Substitutions in a minibinder against a Legionella LprI-like protein

The binder covers a largely hydrophobic patch of helices and loops on a Legionella protein, the lysozyme inhibitor LprI-like N-terminal domain-containing protein. Aromatic and branched side chains make up much of this surface, with a glutamate and a serine alongside. Every structure here is computed, and every verdict on binding is inferred from those models rather than measured.

The target sequence, which may be one domain of the protein: MKFYKTYFLVVFFSIATSLHAEKYQYNGNCKFIGNVENFKHCLDEELVLYDRELNDLYKSYFNNKPSKYLRKAETSWIKFKEDDCDYIAAEVNGGSYYDVIYKACLINKTKVRINDLKRSFFFFGWFKNIKK

The 66-residue starting binder: MRRTYTAAEVERIGSRVLLNGRFRPGRIRAYLRRLVASVPGPEERDEAARLFFPPRERRALRRAAA

Co-folded model of the target and the binder:
Amino acid sequence: MKFYKTYFLVVFFSIATSLHAEKYQYNGNCKFIGNVENFKHCLDEELVLYDRELNDLYKSYFNNKPSKYLRKAETSWIKFKEDDCDYIAAEVNGGSYYDVIYKACLINKTKVRINDLKRSFFFFGWFKNIKK
Amino acid sequence: MRRTYTAAEVERIGSRVLLNGRFRPGRIRAYLRRLVASVPGPEERDEAARLFFPPRERRALRRAAA
Repeated sequence: MKFYKTYFLVVFFSIATSLHAEKYQYNGNCKFIGNVENFKHCLDEELVLYDRELNDLYKSYFNNKPSKYLRKAETSWIKFKEDDCDYIAAEVNGGSYYDVIYKACLINKTKVRINDLKRSFFFFGWFKNIKK
Repeated sequence: MRRTYTAAEVERIGSRVLLNGRFRPGRIRAYLRRLVASVPGPEERDEAARLFFPPRERRALRRAAA
């Protein structure tokens, strides 16, 4: 267990080291090659593809086992992803790179969500419908 | 040391930092401002600034020493 005094010192050093975090905001396959417009186009296409994959996965599970809890969780997640990606892109608010960061963030969150749902469906007996 | 950058270099460096890093609020914007200010020509500097900053802040960057 951590004490408040120890927590203060650790938190202070952790804040300083967090300035060098390696966490990626984009986990997709588009390459930046010195052309912002080509990169943005790739992000648009990638976002469409992952959004479709997520929707298909959600509908597949929902059609087999309707749940108000799943619907509510997905509604909350949609709001969360938009708000959080606005927060992340706010560092360049007013610049043309806002949309780039926003879309890259959405792609990252969507891919993570797909994996989270696959794990949940596996746990709750999804085997009959997507196993194979 | 060569601490001037082209607008293209600023775009590459800025995008890599924005896409690959976890940021402390406020630190990345200050870094991007210094990076843009390192571009020597005012026209090219404004080109770089348009990636990351609104019109009001871009005007200040155009006036920065090269």

Each mutant is compared with the reference, meaning the best design so far, initially the starting binder. Substitutions are always in the binder.

Is a mutant with Arg29Tyr and Leu51Ala a better binder, a worse one or equivalent? Much worse, by prediction. In the reference, Arg29 hydrogen-bonds to the backbone of target Glu91, and Leu51 pairs backbone to backbone with target Ser96 and Tyr97. The mutant has no reliable placement on the target. Alanine could keep the backbone bonds, but tyrosine may be a poor stand-in for arginine's flexible, charged donor.

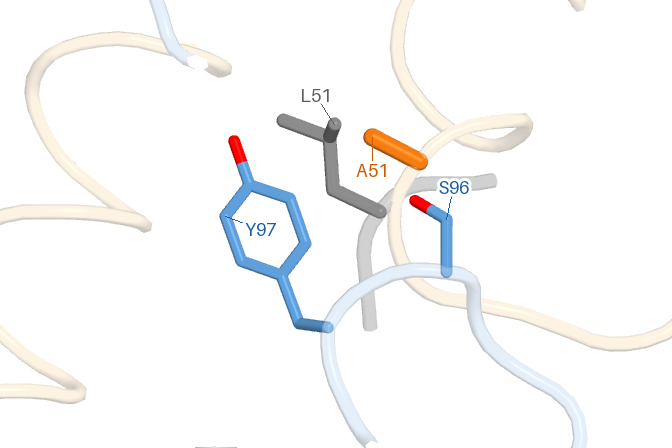
Leu51Ala near target Ser96 and Tyr97, with the old side chain gray, the new one orange and target residues blue. Only one of the repeated predictions is pictured each time, with dashes for its possible hydrogen bonds; the discussion ignores those that don't recur across predictions.

Which binds more tightly, the reference or a mutant with Arg12Ala, Leu18Arg and Arg29Lys? The reference is predicted to, by far. Its Leu18, in the first helix, rests against target Val92 and Ile101, while Arg12 only grazes target Phe32. No convincing complex forms with the mutant. A charge at that greasy spot is a plausible cause, though Arg29's hydrogen bond is also at risk.

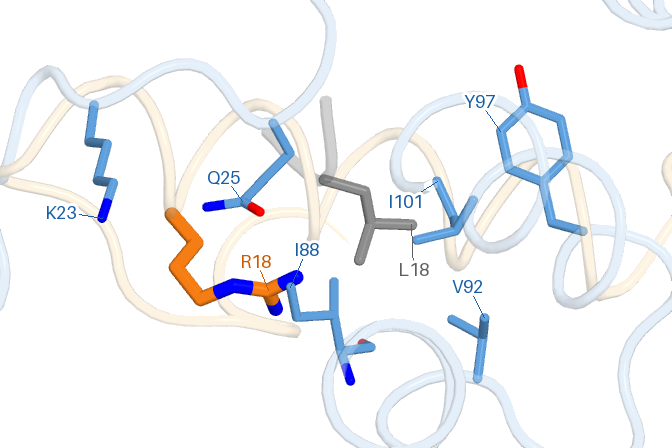
Leu18Arg, laid onto the earlier design's pose, with target Ile88, Val92, Tyr97 and Ile101.

Could Asn20Val, Phe52Met and Phe53Leu weaken the interaction? Yes, the prediction is much weaker binding, with no dependable docking. Asn20 and Phe53 make only glancing contact in the reference, whereas Phe52, in the third helix, lies against target Val92 and Tyr97. Trading that ring for a flexible chain may loosen the fit.

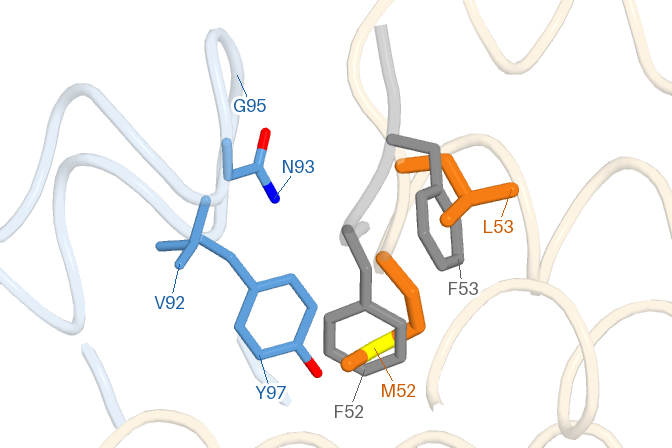
Phe52Met and Phe53Leu with target Val92, Asn93, Gly95 and Tyr97.

What happens when the binder carries Glu11Tyr and Phe23Tyr? Predicted binding improves. Glu11, in the first helix, touches only target Val36. Tyr11 spreads across target Phe32, Asn35, Val36 and Tyr97 and hydrogen-bonds to the backbone of Phe32 and Asn35. Binder Leu51 also reaches target Val36, though Ser15 and Leu19 give up some packing. Loop position 23 has no lasting contact either way, so the ring at 11 is the likelier contributor. Both substitutions enter the reference.

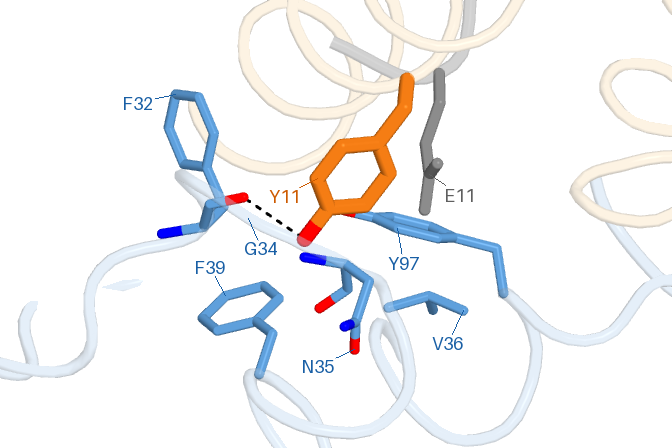
Glu11Tyr among target Phe32, Asn35, Val36, Phe39 and Tyr97.

How does a mutant with Leu19Gln and Arg50Ser rate: better, worse or equivalent? Far worse in the models, which cannot place it with confidence. Leu19 nestles against target Tyr26, Phe32 and Phe39 and pairs with the backbone of Tyr26; a polar amide probably suits this aromatic cluster poorly. Arg50 bonds to target Ser96 through its backbone, which serine could also do.

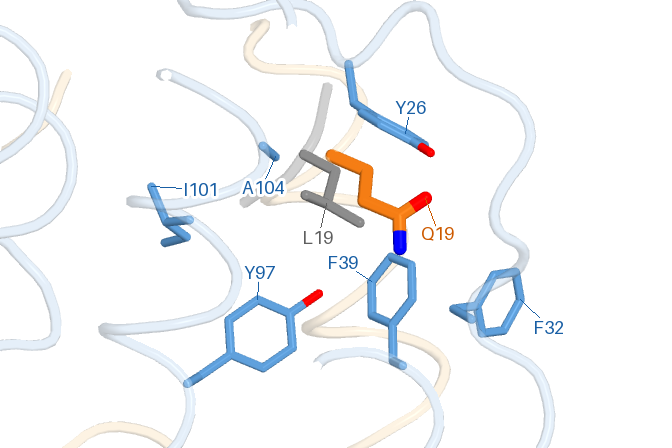
Leu19Gln with target Tyr26, Phe32, Phe39 and Ile101.

Between the reference and a mutant with Arg12Glu, Arg50Glu and Phe53Leu, which holds the target more tightly? The mutant is expected to. Position 12 goes from brushing target Phe32 to packing against target Ile33. Glu50 keeps the backbone pairing with target Ser96 and adds another hydrogen bond to it, as suits a carboxylate beside a serine. Leu53, like Phe53, only skims target Gly94 and Gly95. Elsewhere, binder Leu19 regains target Ile101, Asn20 bonds to target Gln25 and Arg29 to target Ala90, while Phe52 leaves target Val92. The credit cannot be divided, and all three substitutions are kept.

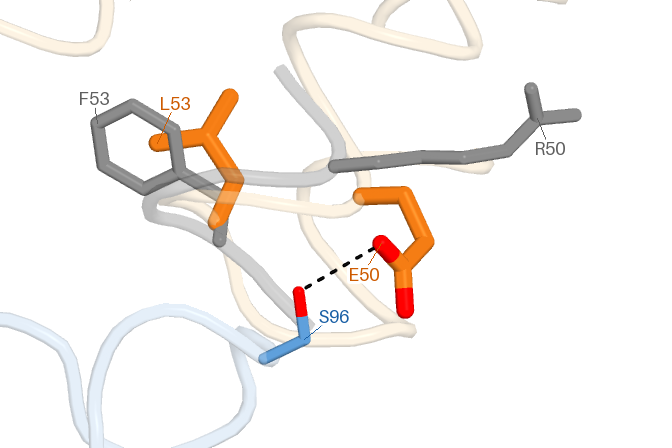
Arg50Glu and Phe53Leu, with target Ser96.

Might Glu12Asp and Asn20Pro weaken binding? Yes, and severely, according to a prediction that finds no trustworthy pose. The shorter aspartate may fall short of target Ile33, and proline, lacking an amide hydrogen, may disturb the backbone where Asn20 bonds to target Gln25.

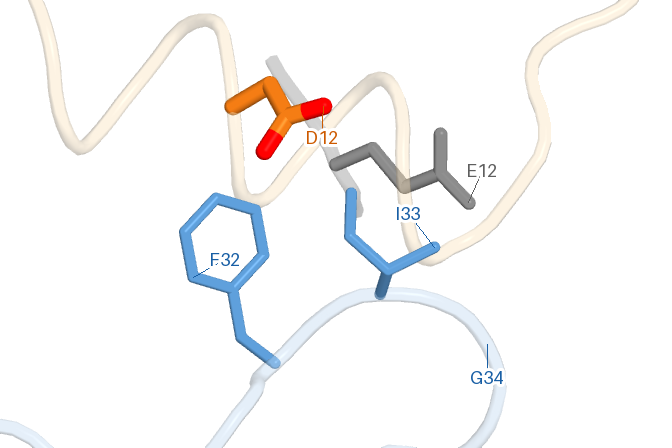
Glu12Asp, laid onto the earlier design's pose, with target Phe32, Ile33 and Gly34.

What do Ser15Thr, Arg29His and Leu53Ile do to binding? It probably deteriorates sharply. Thr15 keeps serine's hydrogen bond to target Tyr97 and packs more widely, reaching target Phe39, while position 53 stays marginal. His29, however, loses arginine's bonds to the backbone of target Ala90 and Glu91. Binder Ile28 also comes off target Glu91, and Arg58 off target Gly94. Histidine is likely too short to secure this side of the interface.

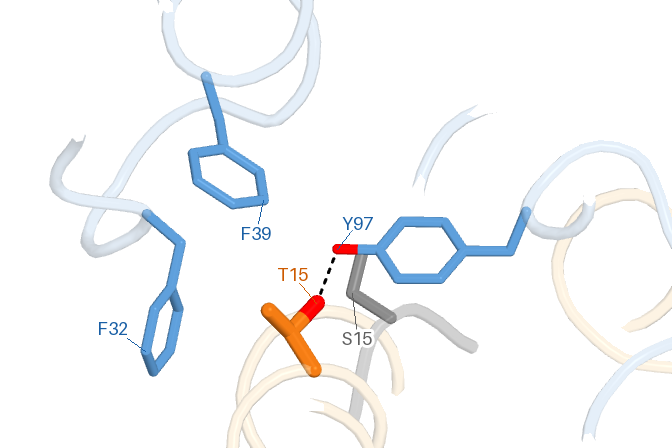
Ser15Thr with target Phe32, Phe39 and Tyr97.

Do Leu18Gln and Pro25Asp make a better, worse or equivalent binder? A far worse one is predicted, without a credible pose. Leu18 sits on target Val92, Tyr97 and Ile101, where glutamine, like arginine earlier, would bring polar atoms onto a hydrophobic surface. Pro25 hardly meets target Glu91, but aspartate there could repel it.

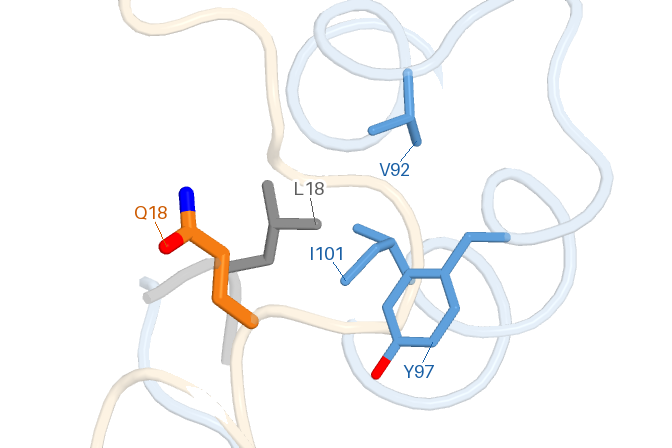
Leu18Gln, laid onto the earlier design's pose, with target Val92, Tyr97 and Ile101.

Which is the tighter binder, the reference or a mutant with Leu18Ile, Leu51Met and Pro55His? The reference, by a wide computed margin. Ile18 keeps target Tyr97 and Ile101 but misses Val92. Met51 preserves leucine's contacts and adds packing on target Tyr97, and position 55 still just grazes target Gly94. Leucine's shape may matter at 18, but these small contact changes do not explain so large a drop.

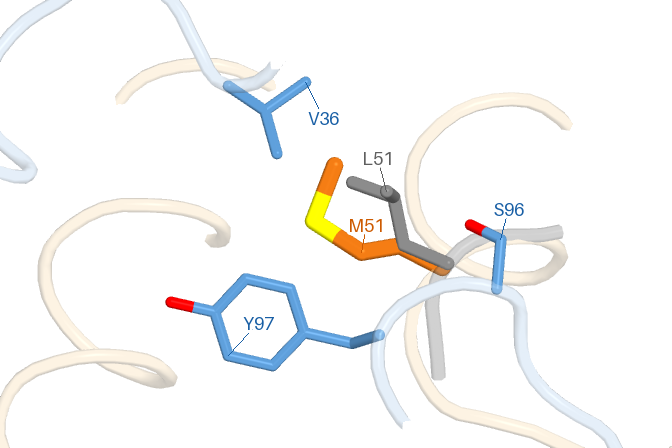
Leu51Met with target Val36, Ser96 and Tyr97.

Could Pro25Ala and Leu51Asn loosen the complex? Yes, they likely weaken it. Asn51 retains the backbone pairing and gains a hydrogen bond to target Ser96, but gives up leucine's packing on target Val36. Position 25 remains peripheral. The polar bond may not repay the lost hydrophobic contact, or the loop may miss proline's stiffness.

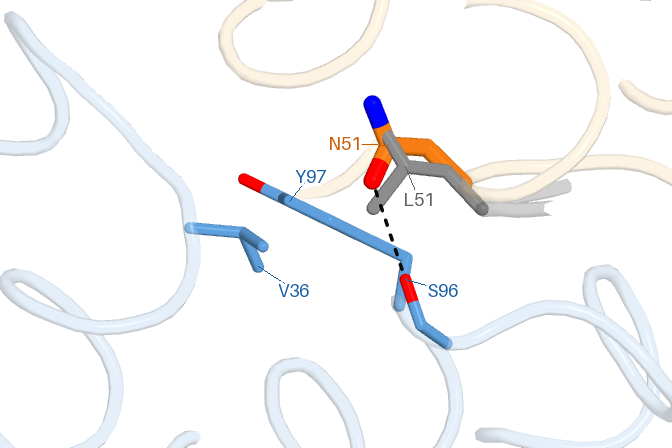
Leu51Asn with target Val36, Ser96 and Tyr97.

What becomes of binding with Pro25Phe and Leu53Ser? It is predicted to fall steeply, leaving no well-defined complex. Both loop residues scarcely reach the target in the reference, so their contacts offer no explanation. They may instead help the binder hold its shape.

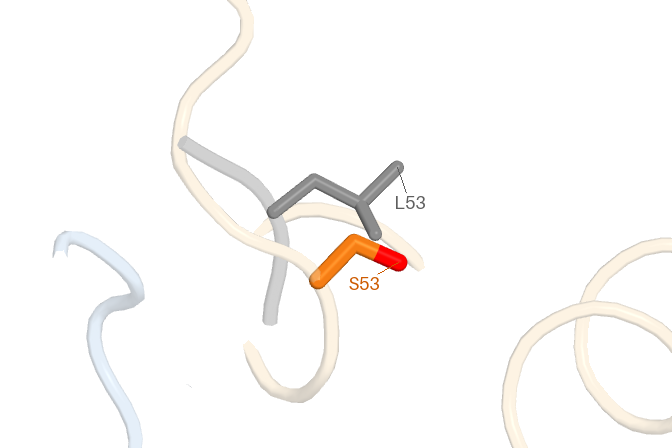
Leu53Ser, with no target residue close enough to be drawn.

Is the binder better, worse or equivalent with Tyr11Phe and Arg22Ala? Worse, the models suggest. Phe11 packs more broadly than tyrosine, adding target Gly34 and Phe39, but has no hydroxyl to bond with the backbone of target Phe32. Ala22 loses only a faint touch on target Glu22. The missing hydroxyl is the likelier cause, though it is not tested alone.

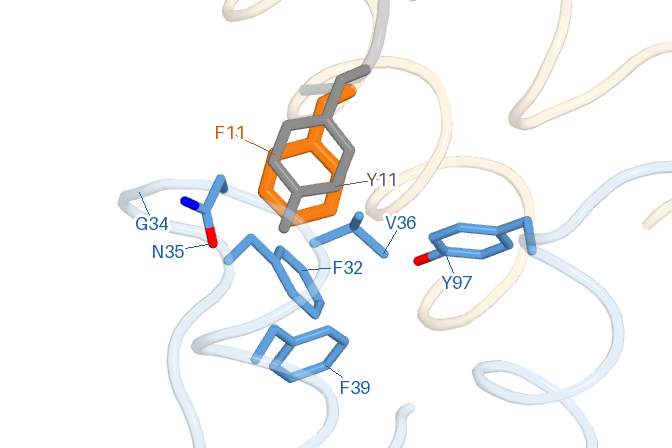
Tyr11Phe among target Phe32, Gly34, Asn35, Val36, Phe39 and Tyr97.

Does the reference or a mutant with Asn20Leu, Phe52Leu and Pro54Asp bind more tightly? The reference should, by a long way, and the mutant's placement is uncertain. Asn20 bonds through the backbone to target Gln25, and Pro54 skims target Asn93 and Gly94. Phe52 leans on target Tyr97, and leucine, like methionine earlier, may be unable to replace its ring.

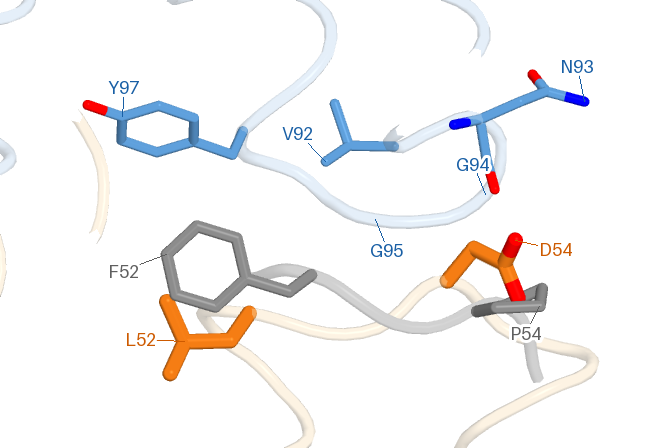
Phe52Leu and Pro54Asp, laid onto the earlier design's pose, with target Val92, Asn93, Gly94, Gly95 and Tyr97.

Could Val17Pro and Asn20Glu weaken the interaction? That is unlikely; they are predicted to strengthen it. Position 17 has no stable target contact before or after, and Glu20 loses the bond to target Gln25, merely brushing it and Tyr24. The gains lie elsewhere: binder Glu12 bonds to the backbone of target Gly34, Ser15 packs against target Tyr97, and Arg29 swaps its bond to the backbone of target Glu91 for a salt bridge with that residue. A subtle reseating of the first helix could be responsible. This mutant becomes the reference.

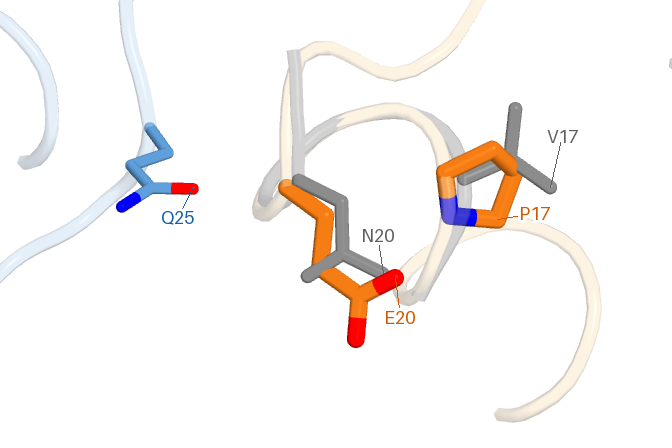
Asn20Glu and Val17Pro, with target Gln25.

How does binding respond to Ser15Met, Glu50Arg and Pro54Ser? It probably worsens greatly, and no reliable pose emerges. Ser15 fits against target Phe32 and Tyr97 and hydrogen-bonds to the latter; methionine is bulkier and has no hydroxyl. Arg50 may forfeit glutamate's extra bond to target Ser96, although earlier designs dock with arginine there. Pro54 has little contact to lose.

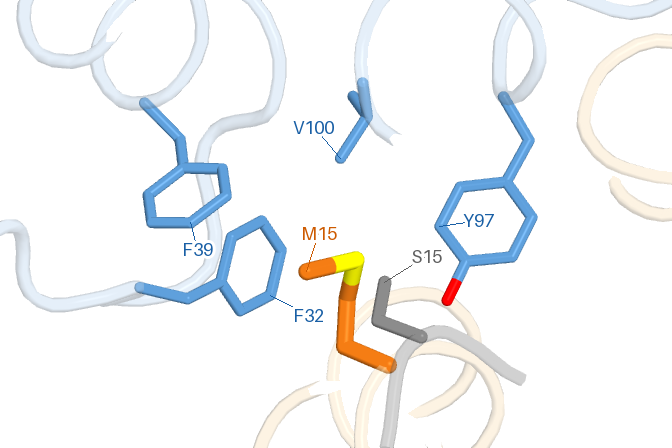
Ser15Met with target Phe32, Phe39, Tyr97 and Val100.

Are Leu19Trp and Glu50Arg better, worse or equivalent for binding? Far worse, as modelled, with no convincing docking. Leu19 is already surrounded by target Tyr26, Phe32, Phe39 and Ile101, so tryptophan may be too large. The return to Arg50 could add to the cost at target Ser96.

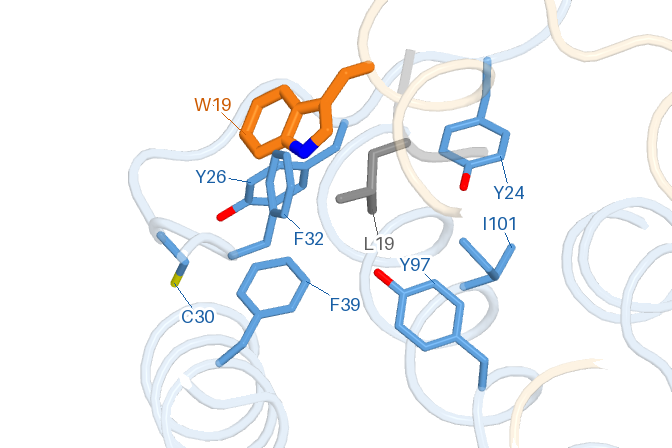
Leu19Trp, laid onto the earlier design's pose, with target Tyr26, Phe32, Phe39 and Ile101.

Which grips more tightly, the reference or a mutant with Tyr11Phe, Leu19Ile and Leu51Glu? The reference is strongly favored in the prediction. Phe11 loses the hydrogen bond and the packing with target Phe32 and Asn35, and Ile19 slips off target Phe32 and Ile101. Glu51 keeps the backbone pairing. Binder Glu12 also lets go of target Ile33 and Gly34, and Tyr23 of target Glu91. Together these losses suggest a less snugly seated first helix.

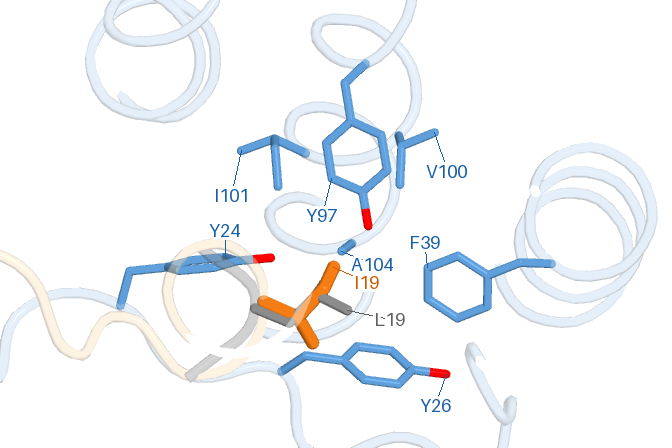
Leu19Ile with target Tyr26, Phe39, Tyr97 and Ile101.

Might Glu12Asp and Pro25Asp weaken the interaction? Yes, markedly so in the prediction, which yields no dependable complex. Aspartate may be too short to copy Glu12's contacts with target Ile33 and Gly34, and Asp25 would put a like charge near target Glu91. Each also appears in an earlier poorly rated mutant, but never alone.

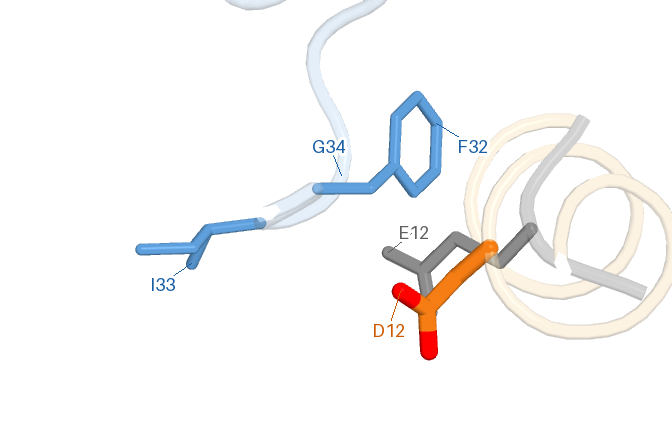
Glu12Asp with target Phe32, Ile33 and Gly34.

The best design overall carries Glu11Tyr, Arg12Glu, Val17Pro, Asn20Glu, Phe23Tyr, Arg50Glu and Phe53Leu. It is predicted to bind far better than the starting binder, with a confidently modelled interface.

Its sequence: MRRTYTAAEVYEIGSRPLLEGRYRPGRIRAYLRRLVASVPGPEERDEAAELFLPPRERRALRRAAA

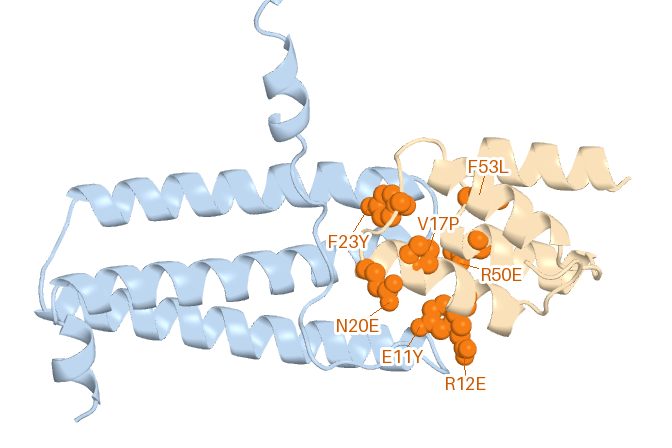
The whole final complex, with the target pale blue, the binder pale orange and side chains that differ from the start as orange spheres.

What does this target want from a binder? The predictions favor a first helix that fits its hydrophobic patch closely: tyrosine at 11, offering both a ring and a hydroxyl to target Phe32; a small hydroxyl side chain at 15 beside target Tyr97; and leucines at 18 and 19 against target Val92, Ile101 and the aromatic cluster. Around that core they favor glutamate at 12 by target Ile33 and Gly34, arginine at 29 for target Glu91, and glutamate at 50 for target Ser96. Leu51 supplies backbone pairing with target Ser96 and Tyr97, and Phe52 sets a ring against the latter.

They disfavor polar or differently shaped side chains at 18 and 19, bulk at 15, aspartate at 12, and the tested replacements for Tyr11, Pro25, Arg29, Leu51 and Phe52. Since every mutant combines substitutions, these preferences for single positions remain inferences.